# Editing an antibody against an archaeal RelE/ParE family toxin

The target, a type II toxin-antitoxin system RelE/ParE family toxin: MVIVEFDSIFEKKITRIKDSSLKDKLKKQIKKIVDNPKIGKPMKHERKNTREIYIRPFRLSYAFIELEDVLVFLDFYHKDKQ

The starting antibody Fv, numbered sequentially along each chain: VH: QVQLQQSGADLVRPGASVKLSCTASGFTVSRYAMHWVKQRPEQGLEWIGRILTRKGDIKYAPKFQDKATLTADTSSNTAYLQLSSLTSEDTAVYYCGRGLLFDSWGQGTTLTVSS VL: DIVMTQSQKLMSTSVGDRVSITCKASQIVGNVVAWYQQKPGQSPKPLIYLASRRHTGVPDRFTGSGSGTDFTLTINNVQSDDLADYFCLQQYSLPYTFGAGTKLELK

This is the structural model for those sequences.
């Protein structure tokens, strides 16, 4: 069972979400990532060892530290503000 | 606001045991791995171990496996570090930290082991 | 155990300078490296995690870089408030291990 941790930037952003449909989509995607941490698109260069998944028009950024079985949710951002 | 409040300085004799505390506010200790770190001036920072209370999962650095015992009490929202068979080598400042990110640290507890 | 080597124990600098503090791992650590600042009598303050991500509240003049075995904390436009000890930490393999630290002081 993976350990889940949250970056403070991520926590602040998700508490500001008022759209209940978006909250539900985010919760479902987090659950899918917890069940299968490698489903997100792996990132390159300076963001190496992080992954992203789309929740259009947003992206959910996370890291999976496989040796510790830890997921760290890093950011939730609009694709135009990458 | 996330805070970690550690127990006060302690002076103990060799051979005794001590239990250091780290009380969390602004989050629940069961939701994060709670880590402990030892600091001595000449030896620097050493990771002791971490406890994830919800899973009953405890990991120790090998050099602390027979020295340290990590526990937590979810009802008091407190993590504990017990050190046994104290020697002068255990004289140090001990910190608790939250999660893999160590995004919050306690203020430290000074332990002095002296005859 | 993975040894994290900070080859410079002491670095002298001036306000406004750019300083690079290095940390070398004894084996590949897959960018699971963090950096901490510590001032006398205080607990460590988190600066960087995952080699290059700044913690909330950390000024932009602090940047982390590197991967594999070679990691760098760069401080641009050094301020007097940046005079402290700096430690790297690898969290790739148990036990987690810290570098011995680099002290940054004014010339």
């Amino acid at each position: 069972m993976v350990i889940v941790e949250f970056d403070s930037i991520f926590e602040k952003k998700i508490t500001r979400i008022k759209d209940s449909s978006l909250k539900d989509k985010l919760k479902k995607q987090i659950k899918k990532i917890v069940d299968n941490p490698k489903i997100g698109k792996p990132m390159k260069h300076e963001r190496k060892n992080t992954r992203e998944i789309y929740i259009r028009p947003f992206r959910l950024s996370y890291a999976f530290i496989e040796l510790e079985d830890v997921l760290v949710f890093l950011d939730f951002y609009h694709k135009d503000k990458q | 606001q996330v805070q970690l409040q550690q127990s006060g300085a302690d002076l103990v004799r060799p051979g005794a045991s001590v239990k250091l505390s780290c009380t969390a506010s602004g989050f629940t200790v069961s939701r994060y791995a709670m880590h402990w770190v030892k600091q001595r001036p000449e030896q620097g920072l050493e990771w002791i171990g971490r406890i994830l209370t919800r899973k009953g999962d405890i990991k120790y650095a090998p050099k602390f496996q027979d020295k340290a015992t990590l526990t937590a009490d979810t009802s008091s929202n407190t993590a504990y570090l017990q050190l046994s068979s104290l020697t002068s080598e255990d004289t140090a400042v001990y910190y608790c930290g939250r999660g893999l990110l160590f995004d919050s640290w306690g203020q430290g507890t000074t332990l002095t082991v002296s005859s | 155990d993975i040894v994290m080597t900070q080859s410079q124990k002491l670095m002298s600098t001036s306000v406004g300078d750019r300083v690079s503090i290095t940390c070398k791992a004894s084996q590949i650590v897959g960018n699971v490296v963090a950096w901490y600042q510590q001032k006398p009598g205080q607990s460590p303050k988190p600066l960087i995690y995952l080699a290059s991500r700044r913690h909330t509240g950390v000024p932009d003049r602090f940047t982390g870089s590197g991967s594999g075995t070679d990691f760098t904390l760069t401080i641009n436009n050094v301020q007097s408030d940046d005079l402290a000890d700096y430690f790297c930490l690898q969290q790739y393999s148990l036990p987690y291990t810290f570098g011995a630290g680099t002290k940054l002081e004014l010339k």

All structures and binding outcomes here are computational predictions, not measurements.

## L to N at VL position 50

The starting design is the first template. Its VL L50, in CDR-L2, packs against target L74. (Antibody residues carry VH or VL; unlabelled residues are the target's.)

The asparagine candidate ranks far worse, and the template stays. The model cannot place it with confidence, so its contacts are unknown. A polar amide is probably a poor partner for leucine.

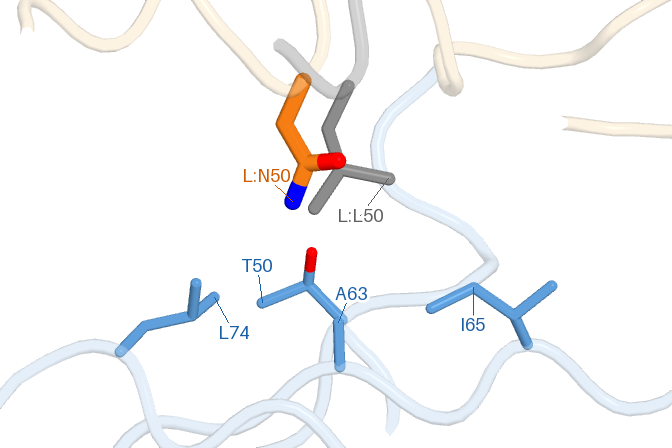
L to N at VL position 50 near target T50, I65 and L74, with the old side chain gray, the new one orange and the target blue. Dashes in these pictures mark polar contacts in a single prediction; the text goes by what most predictions agree on, which may be fewer bonds.

## L to D at VL position 50

The same leucine beside L74 now becomes aspartate.

The calculation strongly disfavors this edit, which is dropped. Again no reliable pose emerges. Both results suggest that stripping water from a polar group is costly on this hydrophobic patch.

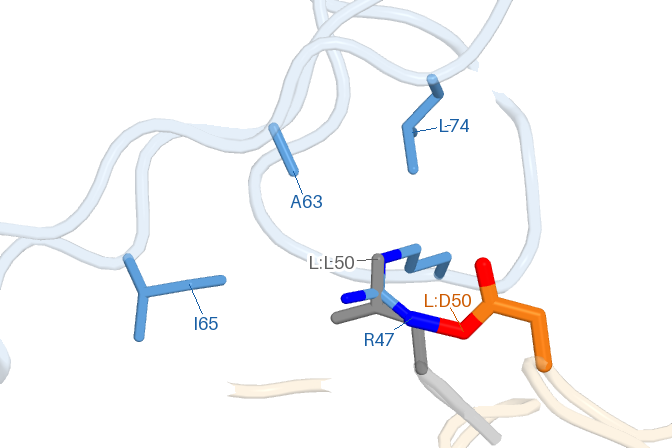
L to D at VL position 50, with target R47, I65 and L74.

## K to V at VH position 55

VH K55, in CDR-H2, lies against M1 and hydrogen bonds to its backbone.

Valine is predicted to bind worse, so lysine stays. The new side chain only grazes M1, probably because it is short, and it has no group to make that hydrogen bond.

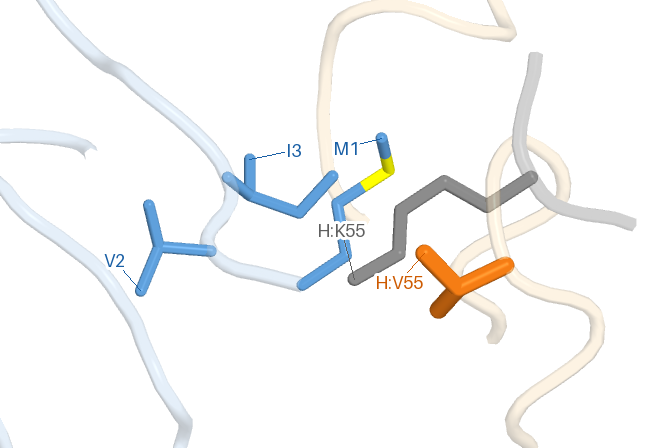
K to V at VH position 55, with target M1, V2 and I3.

## T to L at VL position 56

VL T56, in CDR-L2, hydrogen bonds to S8 in a target helix.

The candidate ranks about the same and is not adopted. Leucine gives up the bond but packs against S8, I9 and K12, while a few VH contacts rearrange. The gains and losses seem to cancel.

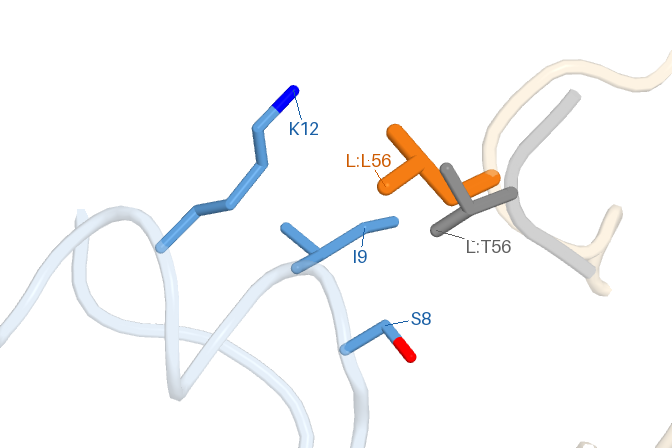
T to L at VL position 56, with target S8, I9 and K12.

## A to F at VH position 33 and L to I at VH position 100

VH A33, in CDR-H1, scarcely reaches E5. VH L100, in CDR-H3, packs against I65 and V70, and its backbone hydrogen bonds to E5.

Together the edits are favored by the calculation, and this candidate becomes the template. VH F33 reaches I3 and V70. VH I100 keeps the leucine's contacts and adds packing on E5 and E68, though VL loses some contact with I65 and L67. Fuller coverage of the hydrophobic strand residues is the likely benefit, but neither edit can take the credit alone.

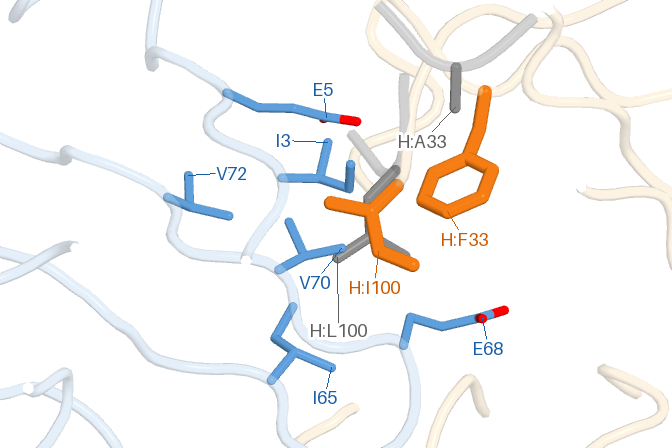
A to F at VH position 33 and L to I at VH position 100, with target I3, E5, I65, E68 and V70.

## N to D at VL position 31

VL N31, in CDR-L1, touches N49 and hydrogen bonds to the backbone of K48, in a target loop.

By the model, aspartate makes binding more likely, and it joins the template. It forms a salt bridge with K48. The pose also shifts: VH Y32, VH F33 and VH R98 gain hydrogen bonds to E11, E5 and F6 respectively, while bonds to M1, D7 and L74 disappear. Both the charge pairing and the new seating may contribute.

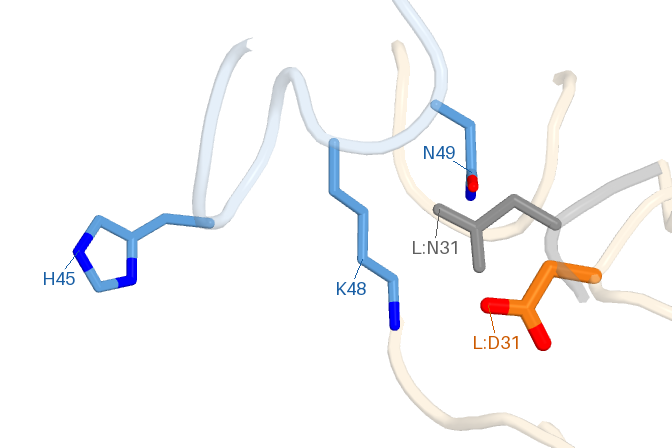
N to D at VL position 31, with target H45, K48 and N49.

## D to N at VH position 103

VH D103, in CDR-H3, sits close to D7, putting negative charges side by side.

This edit is computed to be favorable and is carried forward. VH N103 hydrogen bonds to D7, and VL S52 gains a bond to the H45 backbone. Asparagine keeps nearly the same shape without the charge, so it probably turns a repulsion into an attraction.

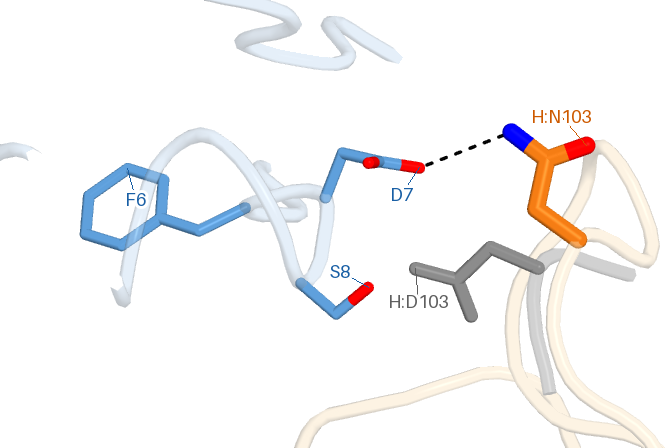
D to N at VH position 103, with target F6, D7 and S8.

## I to F at VH position 100

In the current template, VH I100 packs against E5, E68 and V70, with its backbone bonded to E5.

Phenylalanine ranks worse, so isoleucine remains. The ring reaches I65 but stops packing on E5. Elsewhere, VH Y32 and VH R98 lose contacts with F6, and VH V2 leaves S8. The extra bulk may push these neighbors off the target.

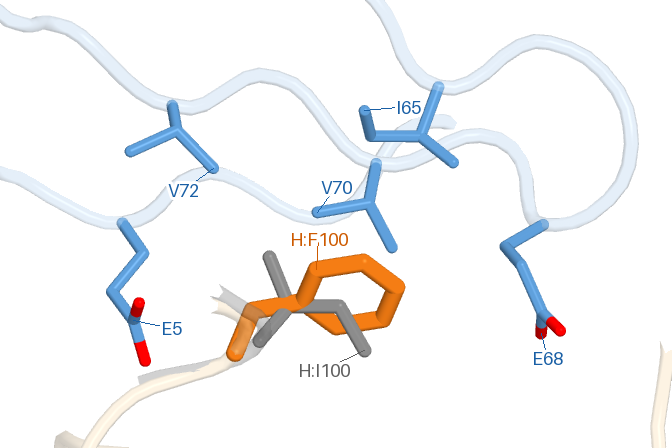
I to F at VH position 100, with target E5, I65, E68 and V70.

## R to I at VH position 98 and Y to F at VL position 49

VH R98, in CDR-H3, forms a salt bridge with E11 and a hydrogen bond to the F6 backbone. The framework residue VL Y49 rests on L74.

The pair is predicted to bind worse, and neither edit is kept. VL F49 still packs on L74, whereas VH I98 makes no lasting contact. Losing the arginine's polar bonds is the likelier cause, although the edits are not tested separately.

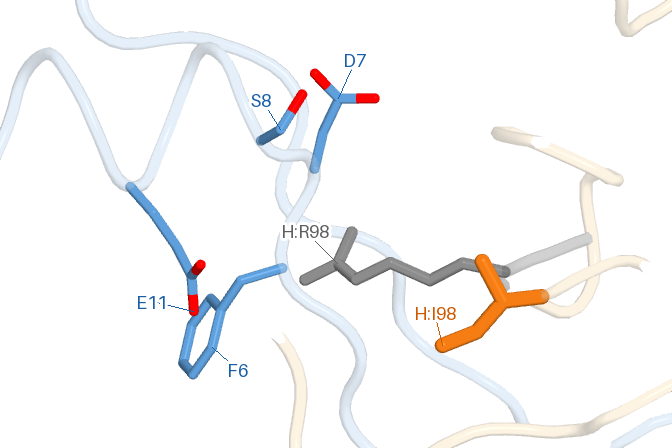
R to I at VH position 98, with target F6, D7 and E11.

## R to N at VL position 53 and L to K at VL position 94

VL R53, in CDR-L2, hydrogen bonds to T50 and S61, packs on T50 and L74, and pairs backbone to backbone with E46. VL L94, in CDR-L3, no longer holds a consistent contact.

Predicted binding is essentially unchanged, and so is the template. VL N53 trades the arginine's contacts for packing on R47 and a bond to the K48 backbone. VL K94 forms a salt bridge with E68. From this candidate alone, the edits could be neutral or could offset each other.

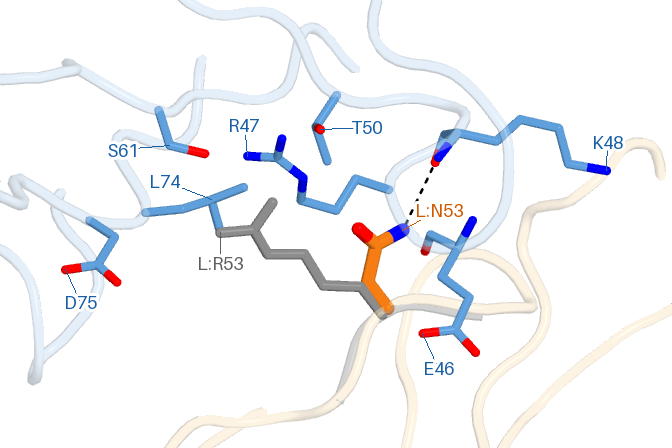
R to N at VL position 53, with target E46, R47, K48, T50 and S61.

## L to K at VL position 94

Here the only edit is to VL L94, which has no stable partner on the target.

The calculation shows no clear preference, and leucine stays. Lysine again bridges to E68. That glutamate already has partners in VH R50 and VL Y96, so another may add little.

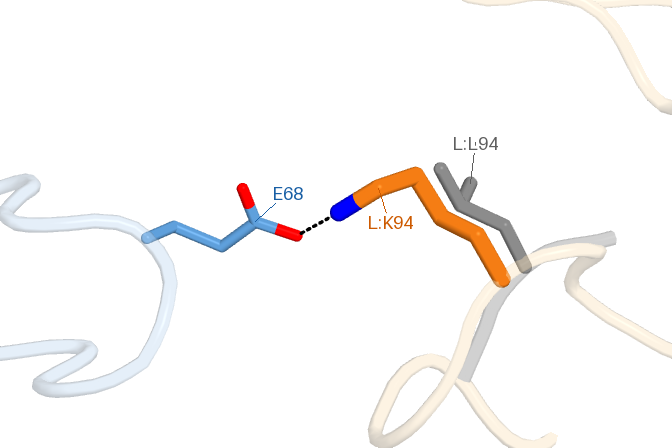
L to K at VL position 94, with target E68.

## R to N at VL position 53

This candidate changes only VL R53, with its contacts to E46, T50, S61 and L74.

It ranks level with the template, which keeps arginine. Asparagine retains the E46 backbone pairing, touches R47 and bonds to the K48 backbone, while VL L50 picks up I65. One set of polar contacts apparently substitutes for another.

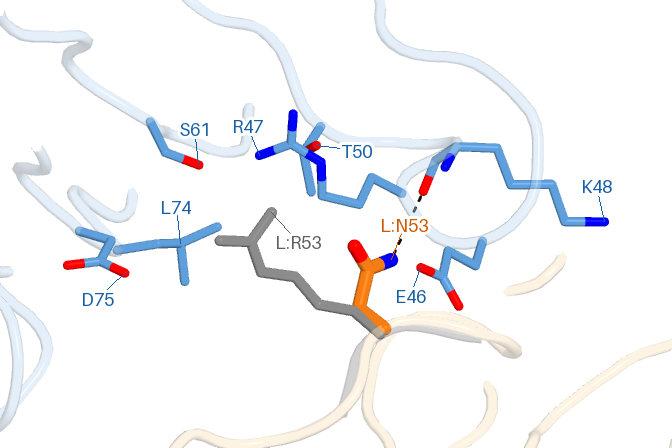
R to N at VL position 53, with target E46, R47, K48, T50 and S61.

## V to L at VL position 32

VL V32, in CDR-L1, touched I65 at the start but has no persistent contact in the template.

By the model, the leucine candidate is far less likely to bind, and it is discarded. Leucine reaches N49 and I65, but the pose shifts, separating VH Y32 from F6 and VH V2 from S8. The larger side chain may act as a wedge, gaining local contact at the expense of the overall fit.

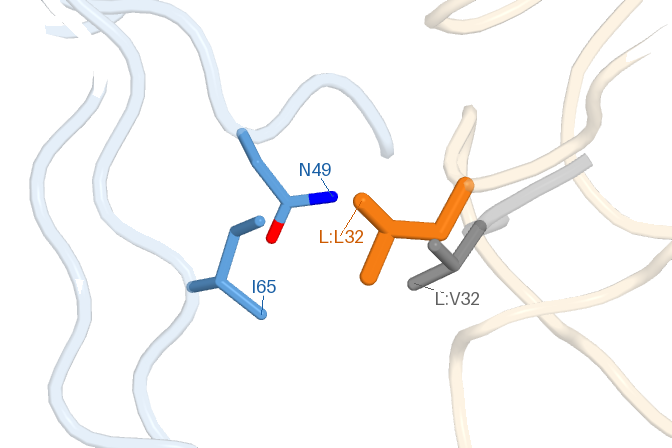
V to L at VL position 32, with target N49 and I65.

## R to Y at VL position 53

VL R53, bonded to E46, T50 and S61 and packed on T50 and L74, now becomes tyrosine.

The edit is computed to be strongly unfavorable, so arginine stays. Tyrosine keeps the packing but none of the hydrogen bonds, and VH N103 loses its bond to D7. Arginine and asparagine both find polar partners in this loop, which the rigid ring seems unable to do.

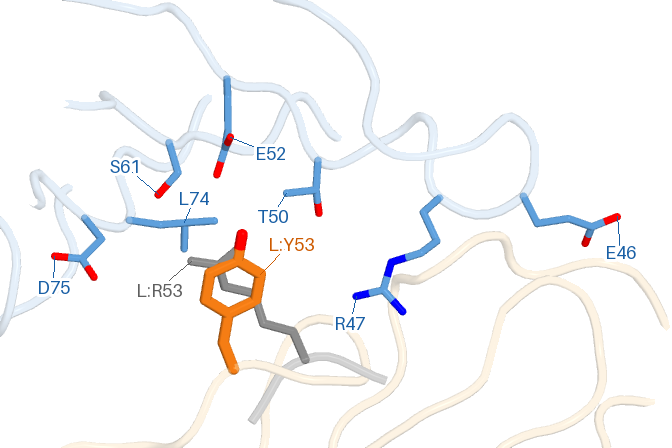
R to Y at VL position 53, with target E46, T50, S61 and L74.

## R to Y at VH position 54

VH R54, in CDR-H2, only brushes I3 and V4.

The ranking hardly moves, and the template is retained. Tyrosine makes just a glancing contact with I3, so this position is probably too peripheral for the swap to matter.

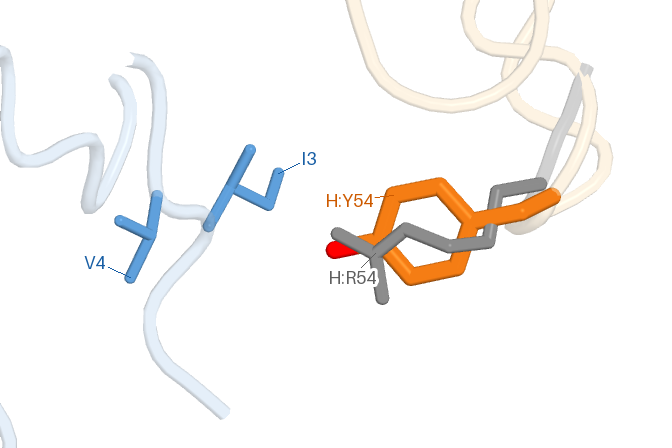
R to Y at VH position 54, with target I3 and V4.

## F to N at VH position 33

VH F33 packs against I3 and V70, and its backbone hydrogen bonds to E5.

Asparagine is predicted to bind far worse and is not kept. It hardly reaches I3 or E5, and more distant contacts with S8 and E46 also disappear. A small polar side chain probably leaves the hydrophobic patch uncovered, which supports an important role for the ring.

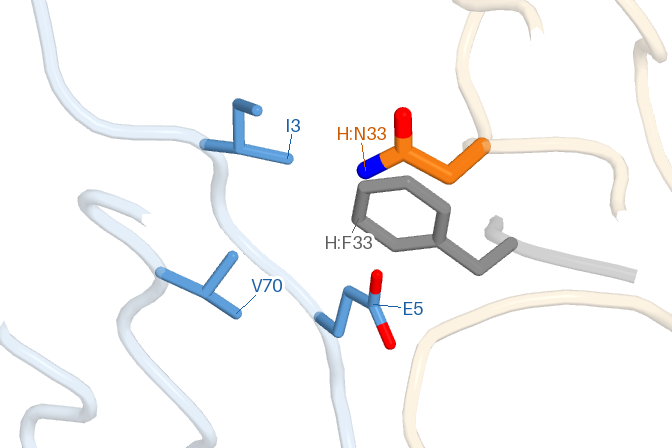
F to N at VH position 33, with target I3, E5 and V70.

## What this target wants from a binder

The best design carries A to F at VH position 33, L to I at VH position 100, D to N at VH position 103 and N to D at VL position 31. It ranks far better than the start, with a confidently predicted interface.

Its sequence: VH: QVQLQQSGADLVRPGASVKLSCTASGFTVSRYFMHWVKQRPEQGLEWIGRILTRKGDIKYAPKFQDKATLTADTSSNTAYLQLSSLTSEDTAVYYCGRGILFNSWGQGTTLTVSS VL: DIVMTQSQKLMSTSVGDRVSITCKASQIVGDVVAWYQQKPGQSPKPLIYLASRRHTGVPDRFTGSGSGTDFTLTINNVQSDDLADYFCLQQYSLPYTFGAGTKLELK

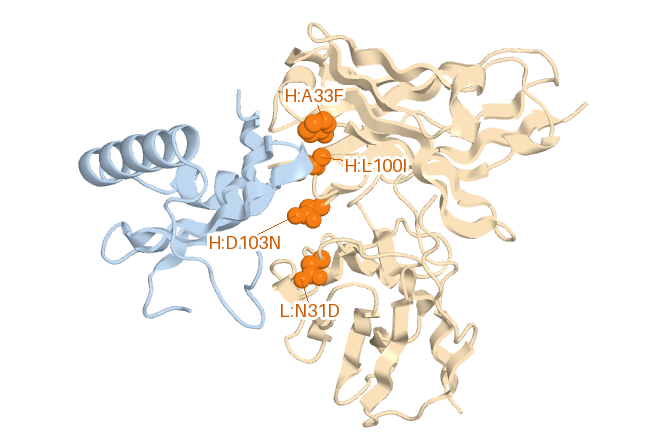
The final complex, with the target pale blue, the antibody pale orange and the edited side chains as orange spheres.

The predictions favor hydrophobic cover for the target's strands: an aromatic ring at VH position 33 over I3 and V70, and an aliphatic side chain at VH position 100. VH L52, VH L101 and VL Y49 add packing on I3, V72 and L74. Leucine is also preferred at VL position 50, though in the final pose it contacts N49.

Around that core, the model favors matched polar groups: VL D31 for K48, neutral VH N103 for D7, and VH R98 for E11 and the F6 backbone. VH R50 and VL Y96 hold E68. At VL position 53, arginine or asparagine can hydrogen bond to the loop from E46 to T50.

The calculations argue against asparagine or aspartate at VL position 50, asparagine at VH position 33, valine at VH position 55, tyrosine at VL position 53 and a negative charge beside D7. They also disfavor extra bulk at VL position 32 or VH position 100, where new contacts come with losses elsewhere.